# Side-chain replacements in a minibinder against a predicted bacterial nucleotidyltransferase

The target is a predicted nucleotidyltransferase from bacteria.

Target sequence: MFTETEIQALVNKIVQRIQPEKVIVFGSYAKGTATYKSDLDLFVIKDTYLPPSSRALEVRPLLSQLLLKVDVHVYTPEEVEVYIAEQYSFVYSVMKTGKVWYDKSKAAV

Starting minibinder sequence: DRLLEELVRRVAREFGEEKFEDFKKLAKAALRGRRDRKVRFAVKNFMEEYYGGSPEYDEEYLRRFERAMFALLREYRRRQ

Predicted structure:
Amino acid sequence: MFTETEIQALVNKIVQRIQPEKVIVFGSYAKGTATYKSDLDLFVIKDTYLPPSSRALEVRPLLSQLLLKVDVHVYTPEEVEVYIAEQYSFVYSVMKTGKVWYDKSKAAV
Amino acid sequence: DRLLEELVRRVAREFGEEKFEDFKKLAKAALRGRRDRKVRFAVKNFMEEYYGGSPEYDEEYLRRFERAMFALLREYRRRQ
């Protein structure tokens, strides 16, 4: 299982690598029901020109070298705005139940 | 969309006719996702939001609902 210290370290590395707007932990780790079998689910909001299938590639070297059970979903702010309005969508569900671990707007000086 | 409403009506007959509109909303949202972890997450979140404060809906009820929703999604996509 990932500890909070390990999750924070990973989030910090993602932030340094791609400079996202937000990183949100969702799923079992956000609900406190994670087990040793659980994936760490990350929802990353980042403005990018990459097509959806390529967006996770920017952070994949941080994950695959350690054989980590981490599932990363990268959405643009515009996509989040569109999808959050649809009740019960994936994005709606992440925003309702996830926990923000990094927010660029709060971290800025 | 008559096919979607027909399929959602079948789920509503088993799980509550009064819930037809919410089941339709869930089905529409789930169809935008693919057949991956995103769809399963959305359905599970719906189950927790809609049923999860009530002890009368046990795990078996929720498992049957999840199966019914995924069967609906598979049939809708097949008949498109």

All structures and outcomes here are computed, and none has been measured in a laboratory.

## 1. Phe41→Met

As a result of Phe41→Met, predicted affinity decreases sharply. In the starting design, Phe41 projects from the binder's third helix against the target's Phe26, Phe90, Ser93 and Val94. The methionine variant cannot be placed reliably on the target. Methionine is also hydrophobic, so the loss suggests that this largely nonpolar patch favors the breadth and rigidity of a ring.

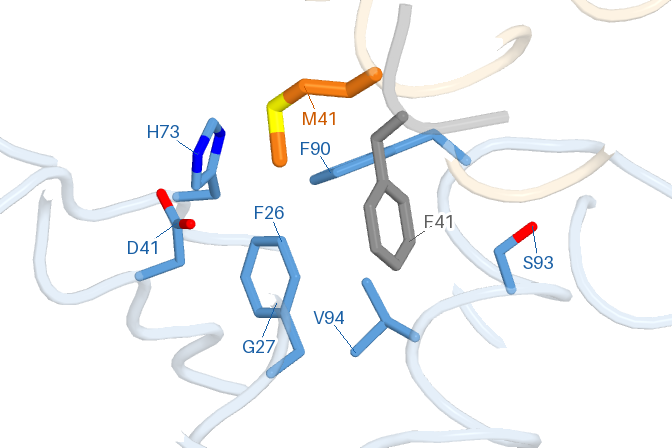
Phe41→Met near target Phe26, Phe90, Ser93 and Val94, with the old side chain gray, the new one orange and target residues blue. In every panel, a dashed line is a polar contact in that particular model; a bond that most other predictions lack is treated as absent in the text.

## 2. Leu26→Tyr

The short version for Leu26→Tyr: much worse predicted binding. Leu26, on the binder's second helix, rests against the target's loop residue Tyr88. With tyrosine in its place, no dependable bound arrangement emerges. The longer, stiffer side chain may not fit the space beside the target's ring.

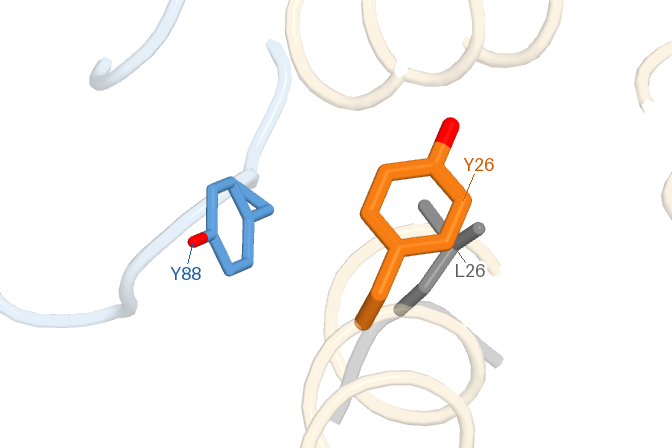
Leu26→Tyr beside target Tyr88.

## 3. Arg37→Tyr

The Arg37→Tyr variant is expected to show weaker binding than the current lead, still the starting design. Arg37, on the binder's third helix, forms salt bridges with an acidic cluster of target Asp39, Asp41 and Asp71. The variant's position on the target is uncertain, but a neutral tyrosine cannot offset those charges, which plausibly explains the decline.

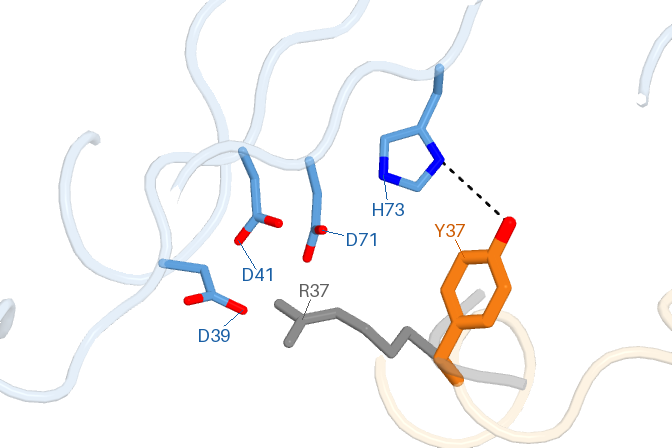
Arg37→Tyr with target Asp39, Asp41, Asp71 and His73.

## 4. Leu26→Phe

The Leu26→Phe variant is predicted to be a weaker binder than the current lead. It gives up the leucine that touches target Tyr88, and its own contacts cannot be assigned with confidence. The penalty is smaller than with tyrosine, yet it persists without the hydroxyl, suggesting that the aromatic ring itself suits this position poorly.

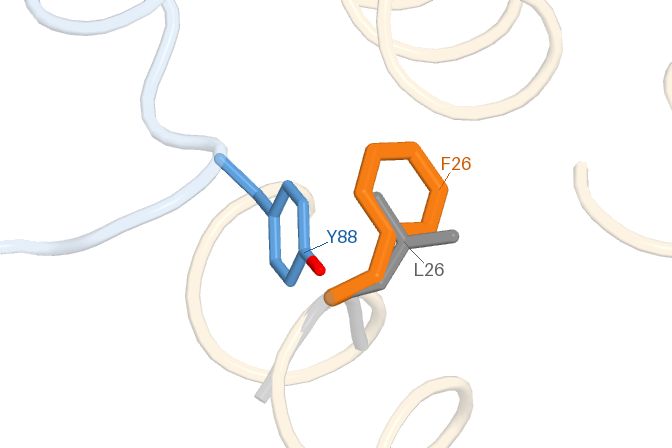
Leu26→Phe beside target Tyr88.

## 5. Ala29→Leu/Phe41→Gln

As a result of Ala29→Leu/Phe41→Gln, computed affinity falls steeply. Ala29, on the binder's second helix, lies against target Glu86, Tyr88 and Ser89, with a backbone hydrogen bond to Glu86. Leucine may crowd that loop, while glutamine would bring a polar amide to the nonpolar patch that binder Phe41 covers. No reliable complex results, and the effects of the two replacements cannot be separated.

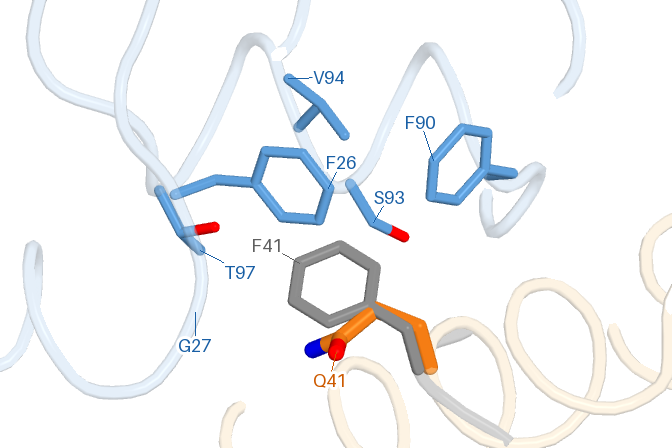
Phe41→Gln, with the variant superimposed on the earlier design's pose, near target Phe26, Phe90, Ser93 and Val94.

## 6. Ala42→Met/Asn45→Asp

In short, Ala42→Met/Asn45→Asp is predicted to give much better binding. Both positions lie on the binder's third helix. Where Ala42 only grazes the target, methionine reaches its Ser89 and Phe90, probably filling spare room. Asp45 keeps the asparagine's hydrogen bond to target Ser93 and adds a salt bridge to target Lys96.

Nearby, target Tyr88 gains contact with binder Asp22 and Tyr50 and loses it with Ala29. This step alone cannot divide the credit, and both replacements pass into the current lead.

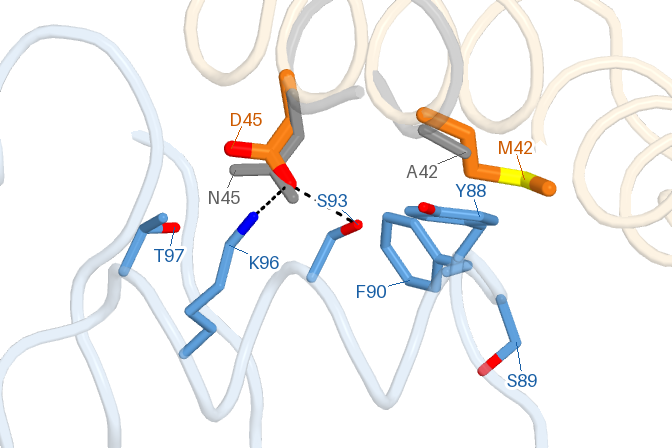
Ala42→Met/Asn45→Asp with target Ser89, Phe90, Ser93 and Lys96.

## 7. Tyr50→Val

The Tyr50→Val variant is expected to bind more strongly than the current lead. At this third-helix position, valine keeps the packing against target Tyr88 but gives up a hydrogen bond to it. Elsewhere, binder Arg35 gains a salt bridge to target Asp71 and binder Glu49 a hydrogen bond to target Tyr92, while binder Arg32 stops packing against target Glu86. The smaller side chain may let the binder settle more favorably. Val50 is carried forward.

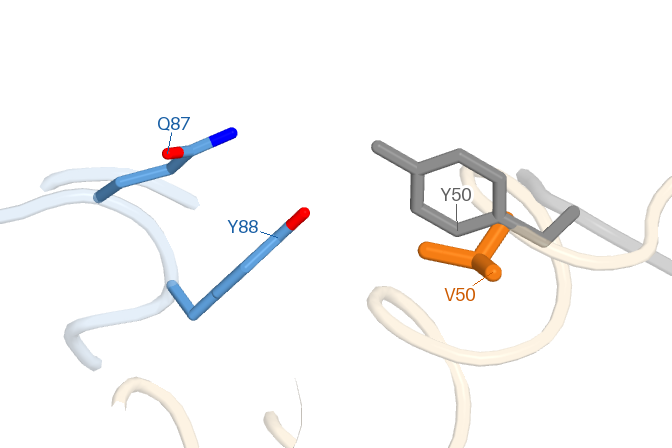
Tyr50→Val beside target Gln87 and Tyr88.

## 8. Asp45→Asn

The Asp45→Asn variant is about the same as the current lead in predicted binding. The restored asparagine still touches target Ser93, but without the hydrogen bond or the salt bridge to target Lys96, against which binder Glu49 now packs. This tolerance suggests that Met42 supplies most of the gain in step 6, although the background now includes Val50. Asp45 stays.

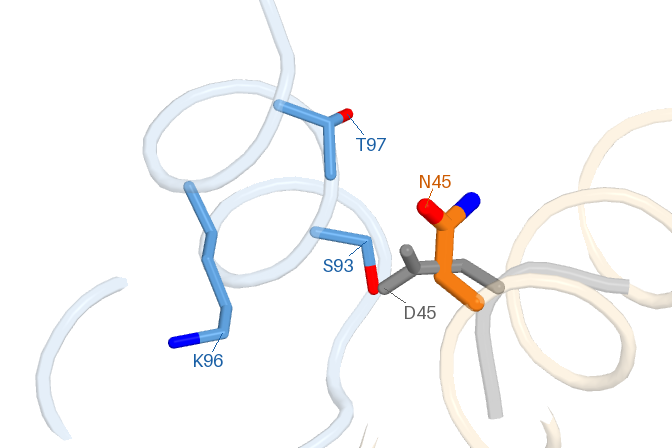
Asp45→Asn with target Ser93, Lys96 and Thr97.

## 9. Phe41→Val

As a result of Phe41→Val, modelled affinity decreases. Valine still meets target Phe26 and Phe90 but no longer reaches Ser93 and Val94, so it appears too small to cover the patch. Binder Asp45 trades its polar links to target Ser93 and Lys96 for links to Thr97 and Lys31, and binder Arg35 loses its salt bridge to target Asp71.

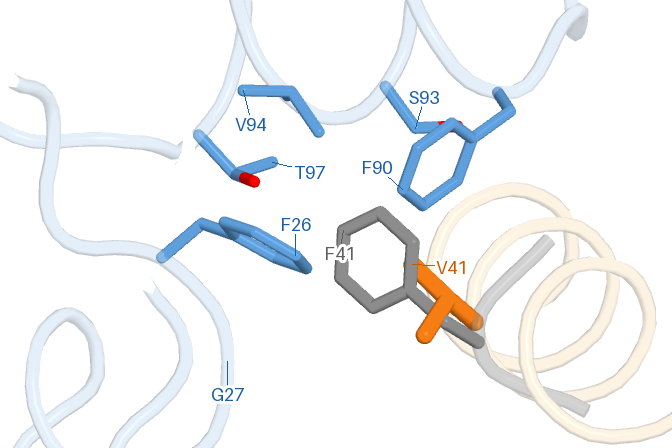
Phe41→Val among target Phe26, Phe90, Ser93 and Val94.

## 10. Phe46→Pro

The short version for Phe46→Pro: far worse computed binding. Phe46, on the binder's third helix, leans against target Tyr88, whereas the variant has no trustworthy placement. Proline removes the aromatic ring and also lacks the backbone amide hydrogen that a regular helix needs, so both lost packing and distortion may contribute.

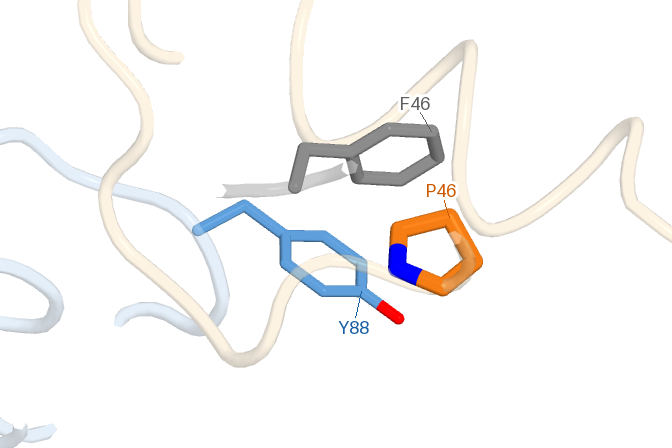
Phe46→Pro, with the variant superimposed on the earlier design's pose, beside target Tyr88.

## 11. Phe46→Asn

The Phe46→Asn variant is predicted to show much weaker binding than the current lead. Again the bound arrangement is uncertain. Asparagine retains the backbone amide hydrogen, so proline's peculiar backbone is unlikely to be the whole explanation at this position. Both replacements remove a large nonpolar surface next to target Tyr88, and neither favors a helix.

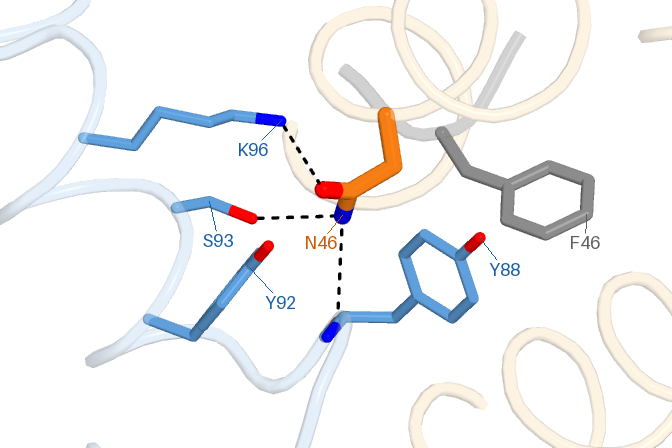
Phe46→Asn with target Tyr88, Tyr92, Ser93 and Lys96.

## 12. Lys38→Leu

The Lys38→Leu variant is expected to bind much like the current lead. Lys38, on the binder's third helix, lies against target His73 and Phe90 and hydrogen-bonds to Tyr75. Leucine preserves the packing without the bond, and binder Phe41 picks up contact with target Gly27. The hydrocarbon portion of lysine may therefore be what matters most. The lead keeps Lys38.

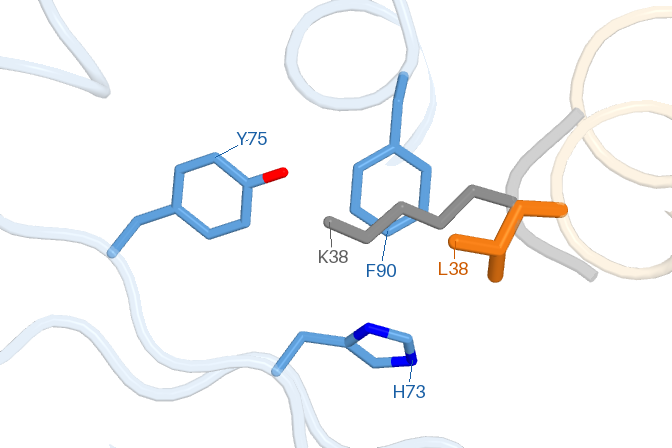
Lys38→Leu with target His73, Tyr75 and Phe90.

## 13. Arg32→Leu

With Arg32→Leu, predicted affinity decreases. Arg32, on the binder's second helix, forms a salt bridge with target Glu86, while the shorter, neutral leucine finds no lasting partner. Binder Glu49 also loses its hydrogen bond to target Tyr92, and binder Val50 its contact with target Tyr88. The charge pair may help hold the wider interface in register.

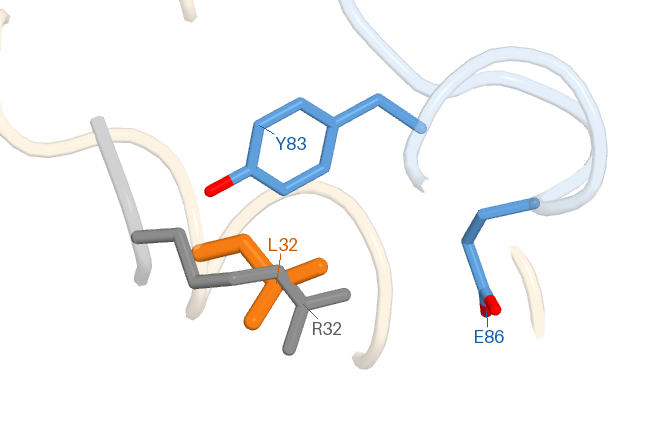
Arg32→Leu near target Tyr83 and Glu86.

## 14. Gly33→Glu

In brief, Gly33→Glu is predicted to improve binding. Gly33, in the loop between the binder's second and third helices, makes no persistent target contact, and glutamate only brushes target Tyr75 and Phe90. Binder Phe41 gains contact with target Gly27, but that also occurs in step 12 without benefit. The contacts do not explain the improvement. Glu33 joins the current lead.

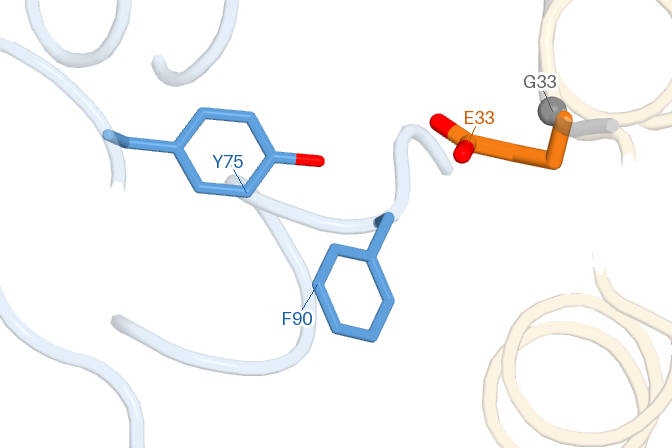
Gly33→Glu near target Tyr75 and Phe90.

## 15. Val11→Phe

The Val11→Phe variant is expected to show binding on par with the current lead. Position 11 lies on the binder's first helix, where neither side chain engages the target, which probably accounts for the tolerance. Binder Glu49 loses its packing against target Tyr92 at no evident cost. Val11 is retained.

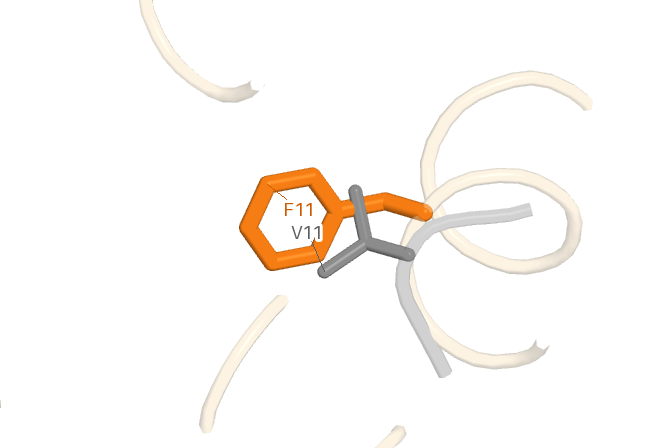
Val11→Phe, with no target residue close enough to be drawn.

## 16. Asp22→Glu

The Asp22→Glu variant is essentially no different from the current lead in computed binding. Asp22, on the binder's second helix, both touches and hydrogen-bonds to target Tyr88. Glutamate, longer by a methylene, keeps the charge and the packing but loses the bond, which therefore seems dispensable. Asp22 remains.

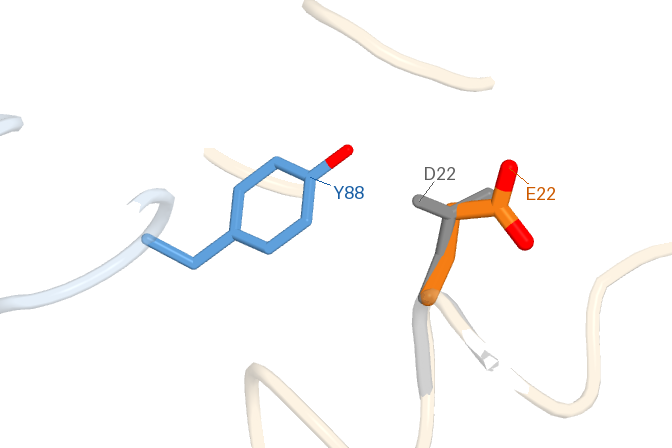
Asp22→Glu beside target Tyr88.

## 17. Arg32→Tyr/Phe41→Tyr

As a result of Arg32→Tyr/Phe41→Tyr, expected affinity decreases. Binder Arg32 lies against target Tyr83 and pairs with Glu86, whereas tyrosine merely skims that glutamate. Binder Tyr41 retains most of the phenylalanine's packing, losing target Gly27 and adding a hydrogen bond to Thr97. Binder Glu49 no longer packs against target Tyr92. The missing salt bridge is a plausible cause, as in step 13, but the effect of the hydroxyl at position 41 is not isolated.

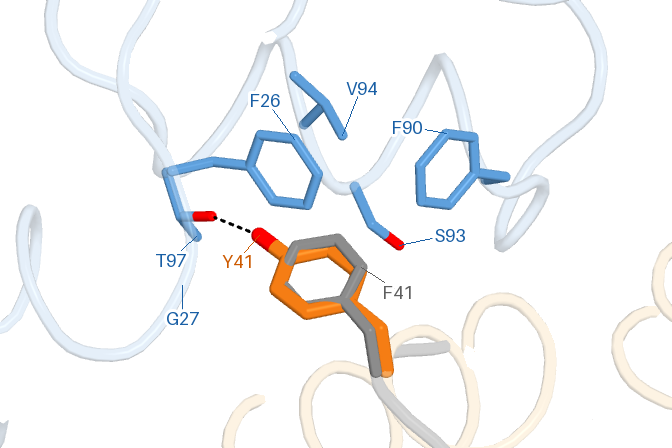
Phe41→Tyr among target Phe26, Phe90, Ser93, Val94 and Thr97.

## 18. Phe41→Ser

The short version for Phe41→Ser: much worse modelled binding. Serine scarcely reaches target Phe26, Phe90 and Ser93, and the contacts with Gly27 and Val94 disappear. Binder Asp45 switches its salt bridge from target Lys96 to Lys31. A small polar residue presumably leaves the patch uncovered, in keeping with a preference for a broad nonpolar ring.

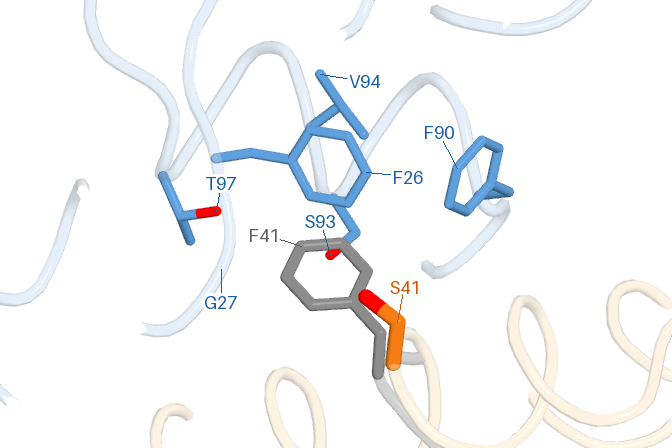
Phe41→Ser among target Phe26, Gly27, Phe90, Ser93 and Val94.

## 19. Phe46→Tyr/Glu49→Trp

The Phe46→Tyr/Glu49→Trp variant is predicted to bind more weakly than the current lead. Binder Tyr46 maintains contact with target Tyr88. A helical turn away, Glu49 hydrogen-bonds to target Tyr92, lies against it and forms a salt bridge with target Lys96, while tryptophan only grazes that lysine. Binder Phe41 and Val50 also lose touch with target Gly27 and Tyr88, respectively. Loss of the glutamate's interactions may explain the decline, though either replacement could contribute.

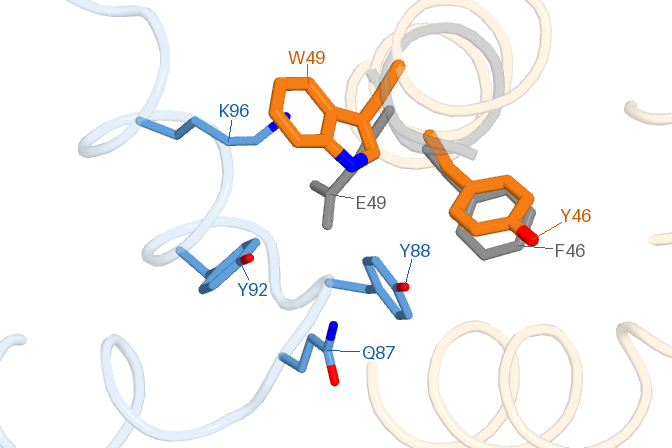
Phe46→Tyr/Glu49→Trp with target Gln87, Tyr88, Tyr92 and Lys96.

## What the predictions favor

The best design of the series is the lead from step 14, which carries Gly33→Glu/Ala42→Met/Asn45→Asp/Tyr50→Val. Its interface is modelled with confidence, and its predicted binding is far better than that of the start.

Final sequence: DRLLEELVRRVAREFGEEKFEDFKKLAKAALRERRDRKVRFMVKDFMEEVYGGSPEYDEEYLRRFERAMFALLREYRRRQ

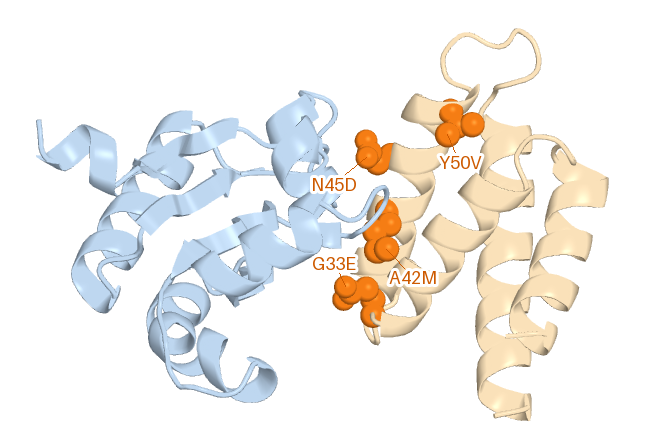
The whole final complex, with the target pale blue, the binder pale orange and the side chains that differ from the start as orange spheres.

The predictions favor a binder that covers two nonpolar features of the target. The patch around target Phe26, Phe90 and Val94 is best served by phenylalanine at binder position 41, with methionine at 42 probably extending the packing. Target Tyr88 is best met by binder Leu26 and Phe46, with a compact valine preferred over tyrosine at 50.

Around these features, the predictions favor complementary charges: binder Arg37 at the target's aspartate cluster, binder Arg32 at target Glu86 and, less certainly, binder Glu49 at target Lys96. Glutamate is also preferred over glycine at binder position 33, for reasons that remain unclear. There is latitude at binder positions 11, 22, 38 and 45, where the single replacements examined leave predicted binding about level.

The changes to avoid in the binder are small or flexible substitutes for the ring at 41, aromatic side chains at 26, proline or a small polar residue at 46, and neutral replacements for the arginines at 32 and 37.